Designing a minibinder against a bacterial VOC family protein

The binder covers a surface of its target, a bacterial VOC family protein, where a largely nonpolar helix face lies beside strands and loops carrying aromatic and charged side chains. Each effect below comes from comparing predicted interfaces, so structures and outcomes alike are computed, not measured.

Target sequence: MTSPAPIFNQVNLVVADVDATVAFYRRLGLDIPDGPGEWPPGSGAHHAEANVATATGTDADLDLAFDNEVMAAMWNAGRRGGAGSAAVIGFRLGSRDEVDERHADLVGAGYRSRQEPYDAFWGARYAVVADPDGNDVGLMSPVDPDRRYTPDG

Starting binder: SRMEKIRKVYEIIEKKVEEVEKKRGELSEKERMVLDDIKNAMNLMEYLLDSGDENYLKYFKAFIEYFLEKAKELGSKRLIKLLEEILEEVKKVS

Structure prediction before any mutation:
């Protein structure tokens, strides 16, 4: 039996200044709620998410997010030394085990791992692989709320 | 030099983290999540070593302090010890 096809559900932009990026996309017309600022406090890490509409108008969630380099370092070990793409496209897979299996299959075929599979704080199993042109591709399991912890606890 | 001292501190921290990683199977699921966060935070020290930008030392410290709070909430003596030892090493180059 085969796993369900990956669902394209995310673009993450790694940016120099999240506030400047947010200002641009708000002027473009996107709904970007205020966030908590630096998280954790003092860390220099910034993240923002936009509420986006899709052309189809479906219930499918599409996540457009913006992280600065400090935040990206927390989920993409392979960015060290300027490696990695400015945009990361993301796919939801059917299970936590599938994240590890697809990552291993791609790496075994010779593609470069940027982030080995790990249990991310937002409640998903997560990995990053580079495509042949160096574009980073995120592989994420469904989110399990019981595995997540809040920024401020 | 300063960067040589920072590199030595990084190497000591890396070894301490690896010692706990070797015992991953003894950790709870939530403890493993914190350990994984610590491992990814090591990227900030690597950025510091690559760039010389000492803001990354401050950023690293802030993440480690946050993870120490989480380790305390979990009651994880092993992670508390690791995180306190990391902070002691950071003080040597702060």

Every mutation is in the binder and is made on the baseline, the best design so far.

1. Q: Lys30 in helix 2 grazes target Asp146, and Lys70 in helix 3 rests on target Tyr149. Could mutating Lys30 to Arg and Lys70 to Trp weaken the interaction? A: Unlikely; it is predicted to strengthen it, and both mutations are kept. Arg30 hydrogen-bonds to the backbone of target Asp146, while Trp70 spans target Phe121 and Tyr149, plausibly burying more aromatic surface. Binder Asp36 also gains a salt bridge to target Arg125.

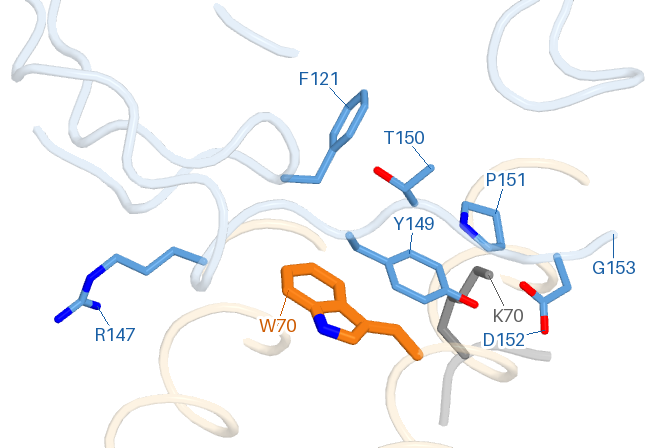
Lys70 to Trp near target Phe121 and Tyr149, with the old side chain gray, the new one orange and target residues blue. The close-ups each come from a single predicted structure, whose polar contacts are dashed; the text counts only contacts that most of the models share.

2. Q: In helix 2, Asp36 contacts target Tyr118, Asp119 and Arg125, and Asn43 contacts target Ala73 and Ala77. How does predicted affinity change with Asp36 to Trp and Asn43 to Tyr? A: It falls sharply, and the baseline stays. No reliable pose emerges; bulky rings may not fit where small polar groups bonded to the target backbone.

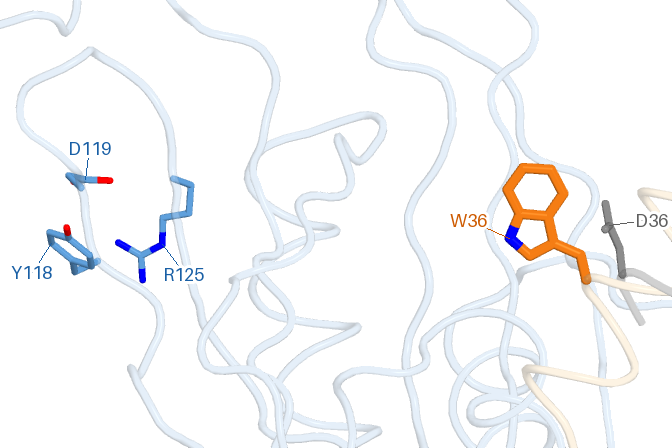
Asp36 to Trp near target Tyr118, Asp119 and Arg125.

3. Q: In helix 3, Tyr56 touches target Val70, and Glu73 hydrogen-bonds to target Tyr149. Might Tyr56 to Trp and Glu73 to Gln make a weaker binder? A: Yes, weaker in the prediction. Trp56 adds contact with target Glu69, but Gln73 disengages and binder Asp36 loses its salt bridge and hydrogen bond, which probably outweighs the gain.

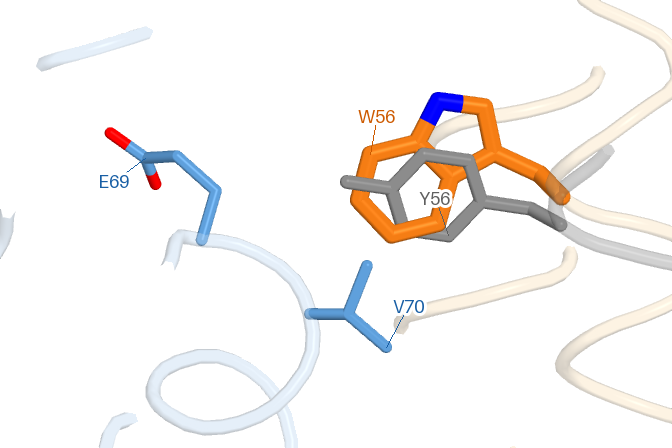
Tyr56 to Trp near target Glu69 and Val70.

4. Q: In helix 2, Asp36 and Asp50 pair with target Arg125 and Arg80, respectively. How does Asp36 to Lys with Asp50 to Gln fare against the baseline? A: It is predicted to fare far worse, with no dependable placement. Removing these acids and putting a positive charge near arginine likely spoils the charge match.

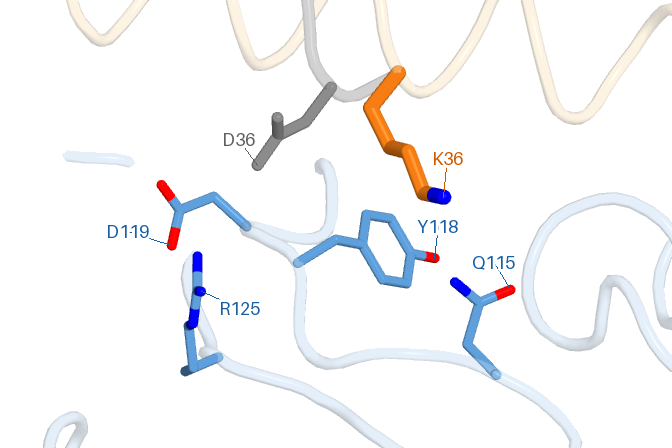
Asp36 to Lys near target Asp119 and Arg125.

5. Q: Asn40 in helix 2 hydrogen-bonds to target Gln115 and the Met74 backbone; Tyr66 in helix 3 contacts target Trp39, Pro40, Phe121, Tyr149 and Pro151. Would Asn40 to Phe with Tyr66 to Glu outcompete the baseline? A: No, it is expected to lose badly. Its pose is uncertain, but phenylalanine cannot make those hydrogen bonds, and glutamate may suit the nonpolar surroundings poorly.

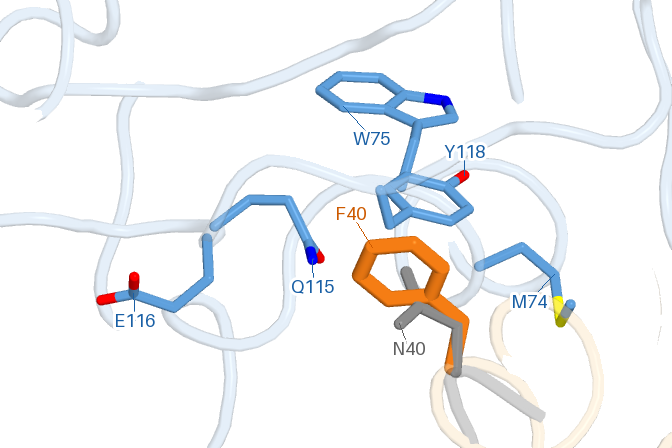
Asn40 to Phe, overlaid on the earlier design's pose, near target Met74, Gln115 and Tyr118.

6. Q: Tyr47 in helix 2 leans on target Arg80, and Tyr66 sits among the target's aromatics and prolines. Could Tyr47 to Ile and Tyr66 to Val weaken the interaction? A: Unlikely; modelled binding strengthens, making this the baseline. Ile47 still touches target Arg80, Val66 keeps target Trp39 and Pro40, and binder Trp70 now reaches that tryptophan too. A smaller nonpolar residue may let its neighbours settle closer.

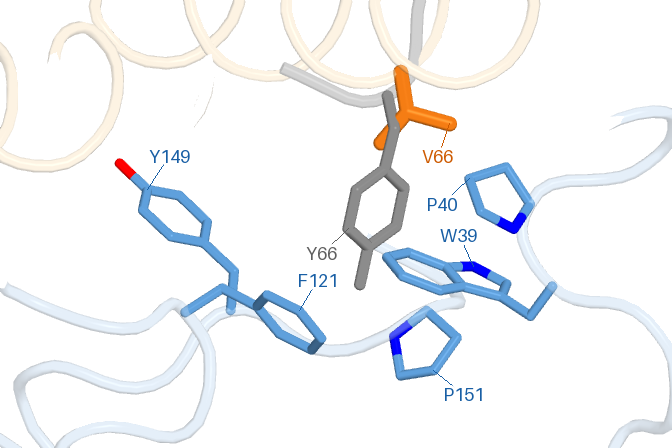
Tyr66 to Val near target Trp39, Pro40 and Phe121.

7. Q: Asn40 bonds to target Met74 and Gln115, while Leu44, a turn along, lies against that methionine. What happens to predicted affinity with Asn40 to His and Leu44 to Phe? A: It drops steeply. The binder cannot be placed with confidence; rigid rings may crowd the target helix.

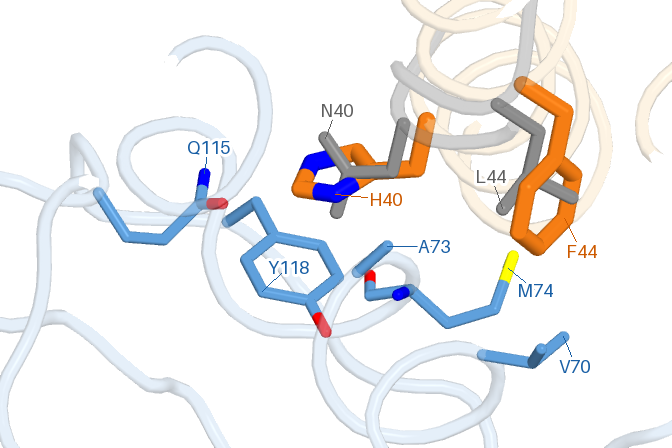
Asn40 to His and Leu44 to Phe near target Val70, Met74 and Gln115.

8. Q: Asp36 touches target Tyr118 and bonds to the target Asp119 backbone; Ala62 in helix 3 meets target Gly42 and Ser43. Might Asp36 to Ser and Ala62 to Glu make a weaker binder? A: Yes, it is predicted to be weaker. Both positions keep their packing partners, but Ser36 lacks the backbone hydrogen bond, a possible cause.

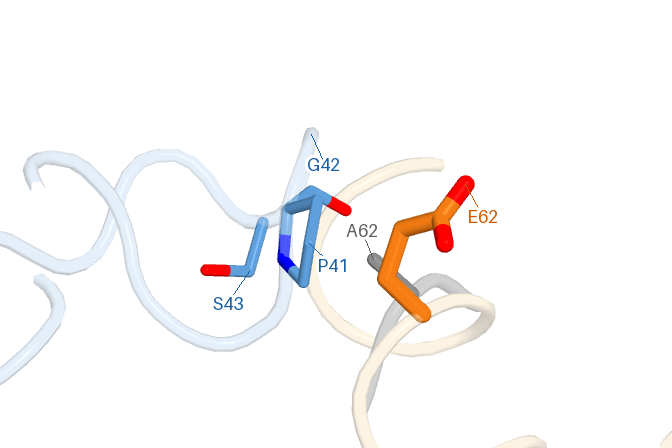
Ala62 to Glu near target Gly42 and Ser43.

9. Q: Glu29 in helix 2 forms a salt bridge with target Arg147; Tyr59 in helix 3 covers target Ser43, Gly44 and Val70. How does Glu29 to His with Tyr59 to Lys fare against the baseline? A: It fares worse in the prediction. His29 makes no lasting contact and Lys59 misses target Gly44; either loss could matter.

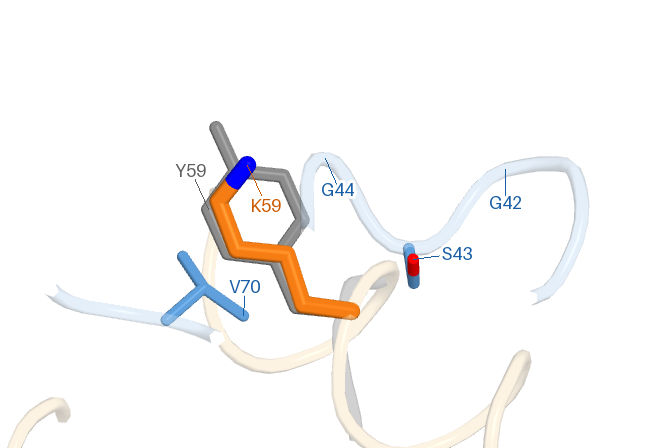
Tyr59 to Lys near target Ser43, Gly44 and Val70.

10. Q: Asn40 contacts target Met74, Gln115 and Tyr118; Glu46 in helix 2 pairs with target Arg80. Would Asn40 to Gln with Glu46 to Ala outcompete the baseline? A: Yes, it is predicted to, and both mutations carry forward. Gln40 keeps the hydrogen bonds and adds packing against target Met74, perhaps through its extra length. Ala46 still touches target Arg80, so that salt bridge appears dispensable.

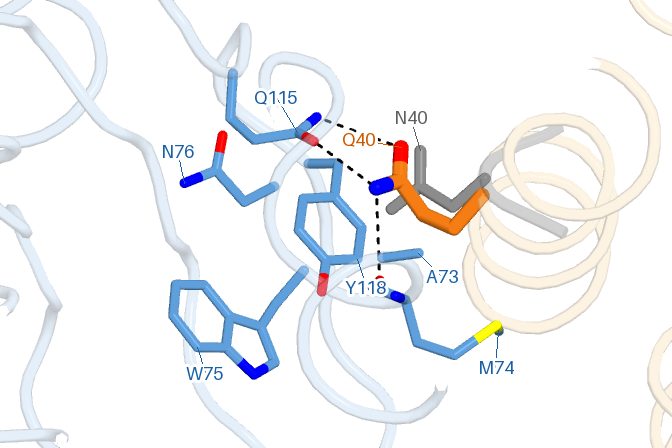
Asn40 to Gln near target Met74, Gln115 and Tyr118.

11. Q: Glu29 pairs with target Arg147, and Tyr59 lies across target Ser43, Gly44 and Val70. Could Glu29 to Asp and Tyr59 to Phe weaken the interaction? A: Yes, predicted binding weakens. Both new residues keep those partners, so their contacts do not explain the result, though binder Leu44 slips off target Val70.

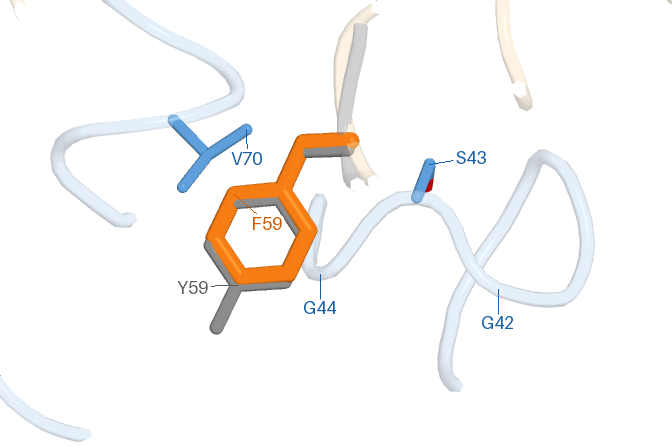
Tyr59 to Phe near target Ser43, Gly44 and Val70.

12. Q: Ala41 in helix 2 touches target Met74; Phe63 in helix 3 meets target Pro40, Ser43, Ala45 and Met74. How does predicted affinity respond to Ala41 to Phe and Phe63 to Trp? A: It falls greatly. Both rings reach target Phe121, but binder Met33 loses target Phe121 and Tyr149, suggesting that added bulk displaces existing packing.

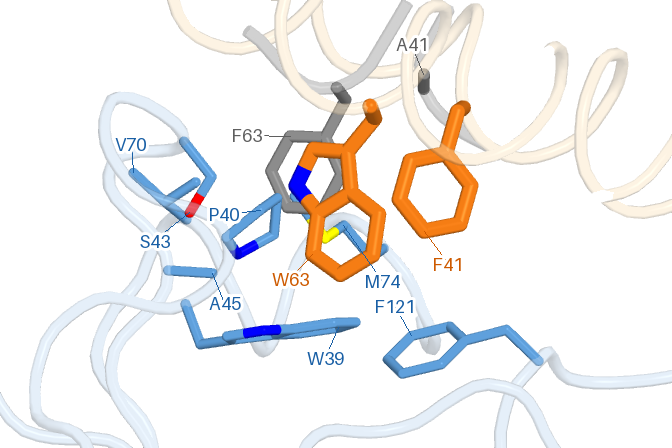
Phe63 to Trp and Ala41 to Phe near target Trp39, Met74 and Phe121.

13. Q: In helix 2, Asp37 lies against target Phe121, and Ser51 has no persistent target contact. Might Asp37 to Ser and Ser51 to Thr make a weaker binder? A: Not weaker; it is predicted to be stronger and becomes the baseline. Ser37 only brushes target Met74 and Phe121, and Thr51 stays unengaged. Binder Arg24 and Asp50 gain salt bridges to target Asp119 and Arg80, respectively. Removing a charge beside nonpolar residues may help.

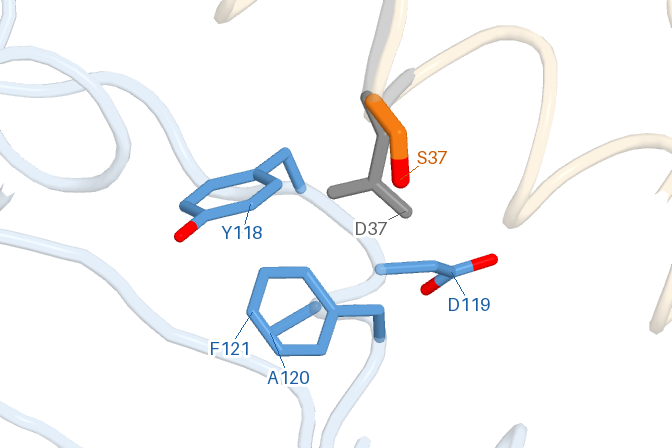
Asp37 to Ser near target Asp119, Ala120 and Phe121.

14. Q: Gln40 bonds to target Met74 and Gln115; Tyr59 covers target Ser43, Gly44 and Val70. How does Gln40 to Gly with Tyr59 to Pro fare against the baseline? A: It is computed to fare worse. Gly40 gives up the hydrogen bonds, and Pro59 loses target Gly44. Both residues may also destabilize their helices.

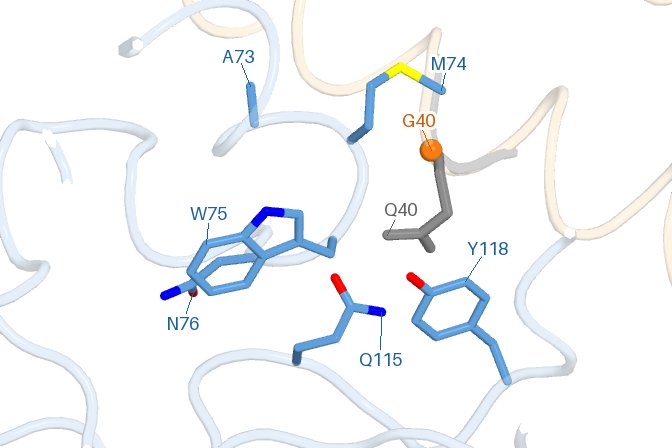
Gln40 to Gly near target Met74, Gln115 and Tyr118.

15. Q: Asp36 engages target Tyr118, Asp119 and Arg125; Ala62 abuts target Gly42 and Ser43. Would Asp36 to Thr with Ala62 to Asn outcompete the baseline? A: No, it is predicted to lose by a wide margin. Thr36 retains only target Tyr118, and Asn62 only target Ser43. The missing salt bridge and backbone hydrogen bond at binder position 36 probably contribute.

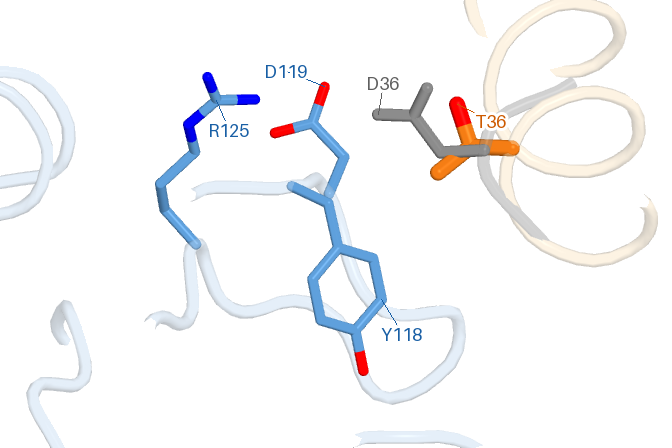
Asp36 to Thr near target Tyr118, Asp119 and Arg125.

16. Q: Phe63 rests on target Pro40, Ser43, Ala45 and Met74, and Trp70 on target Trp39, Phe121 and Tyr149. Could Phe63 to Gly and Trp70 to His weaken the interaction? A: Yes, modelled binding weakens severely. No trustworthy pose remains, presumably because so much nonpolar surface is removed.

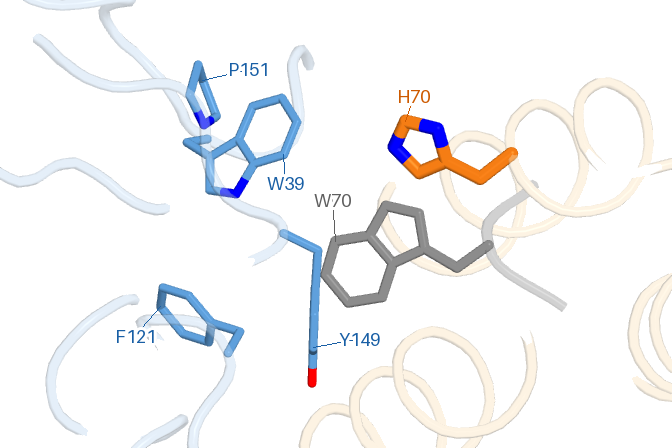
Trp70 to His near target Trp39, Phe121 and Tyr149.

17. Q: Gln40 contacts target Met74, Gln115 and Tyr118, and Asp50 pairs with target Arg80. How does predicted affinity change with Gln40 to Gly and Asp50 to Glu? A: It falls. Gly40 merely skims target Ala73 and Met74, while Glu50 trades the salt bridge for a hydrogen bond to the target Gly81 backbone, likely too little compensation.

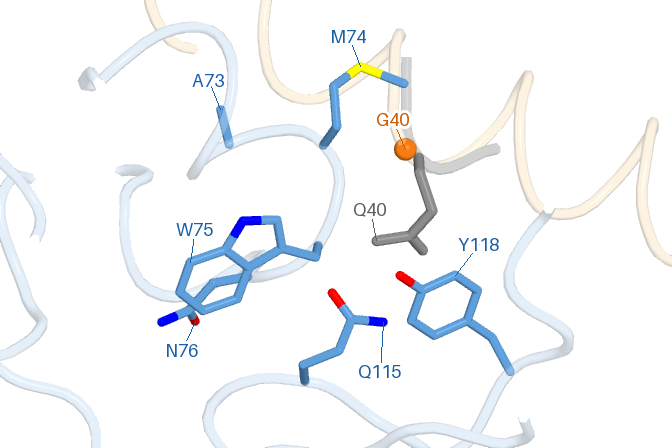
Gln40 to Gly near target Ala73, Met74 and Gln115.

Design 13 is the best overall and is predicted to bind far better than the start. It combines the mutations of designs 1, 6, 10 and 13.

Final binder: SRMEKIRKVYEIIEKKVEEVEKKRGELSERERMVLDSIKQAMNLMAILLDTGDENYLKYFKAFIEVFLEWAKELGSKRLIKLLEEILEEVKKVS

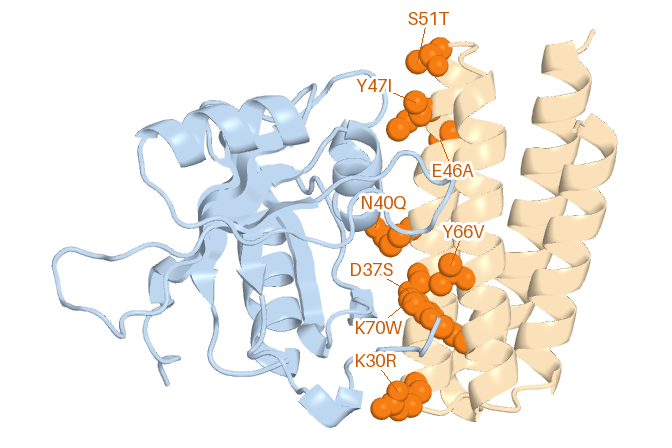
The final complex, with the target pale blue, the binder pale orange and side chains that differ from the start as orange spheres.

Because mutations come in pairs, each position's role is an inference. On binder helix 2, the predictions favor aspartate at 36 for target Arg125 and the Asp119 backbone, and an amide at 40, preferably glutamine, for target Gln115 and the Met74 backbone. They also favor a small neutral residue at 37, with binder Glu29, Arg30 and Asp50 making polar contacts toward the helix ends.

On binder helix 3, they favor Tyr59 and Phe63 over the target loop around Ser43, compact Ala62 and Val66, and Trp70 against target Trp39, Phe121 and Tyr149. They disfavor replacing binder Asp36, putting rings at 40, 41 or 44 beside target Met74, shrinking the aromatics at 63 and 70 together, and introducing glycine or proline along the contact helices.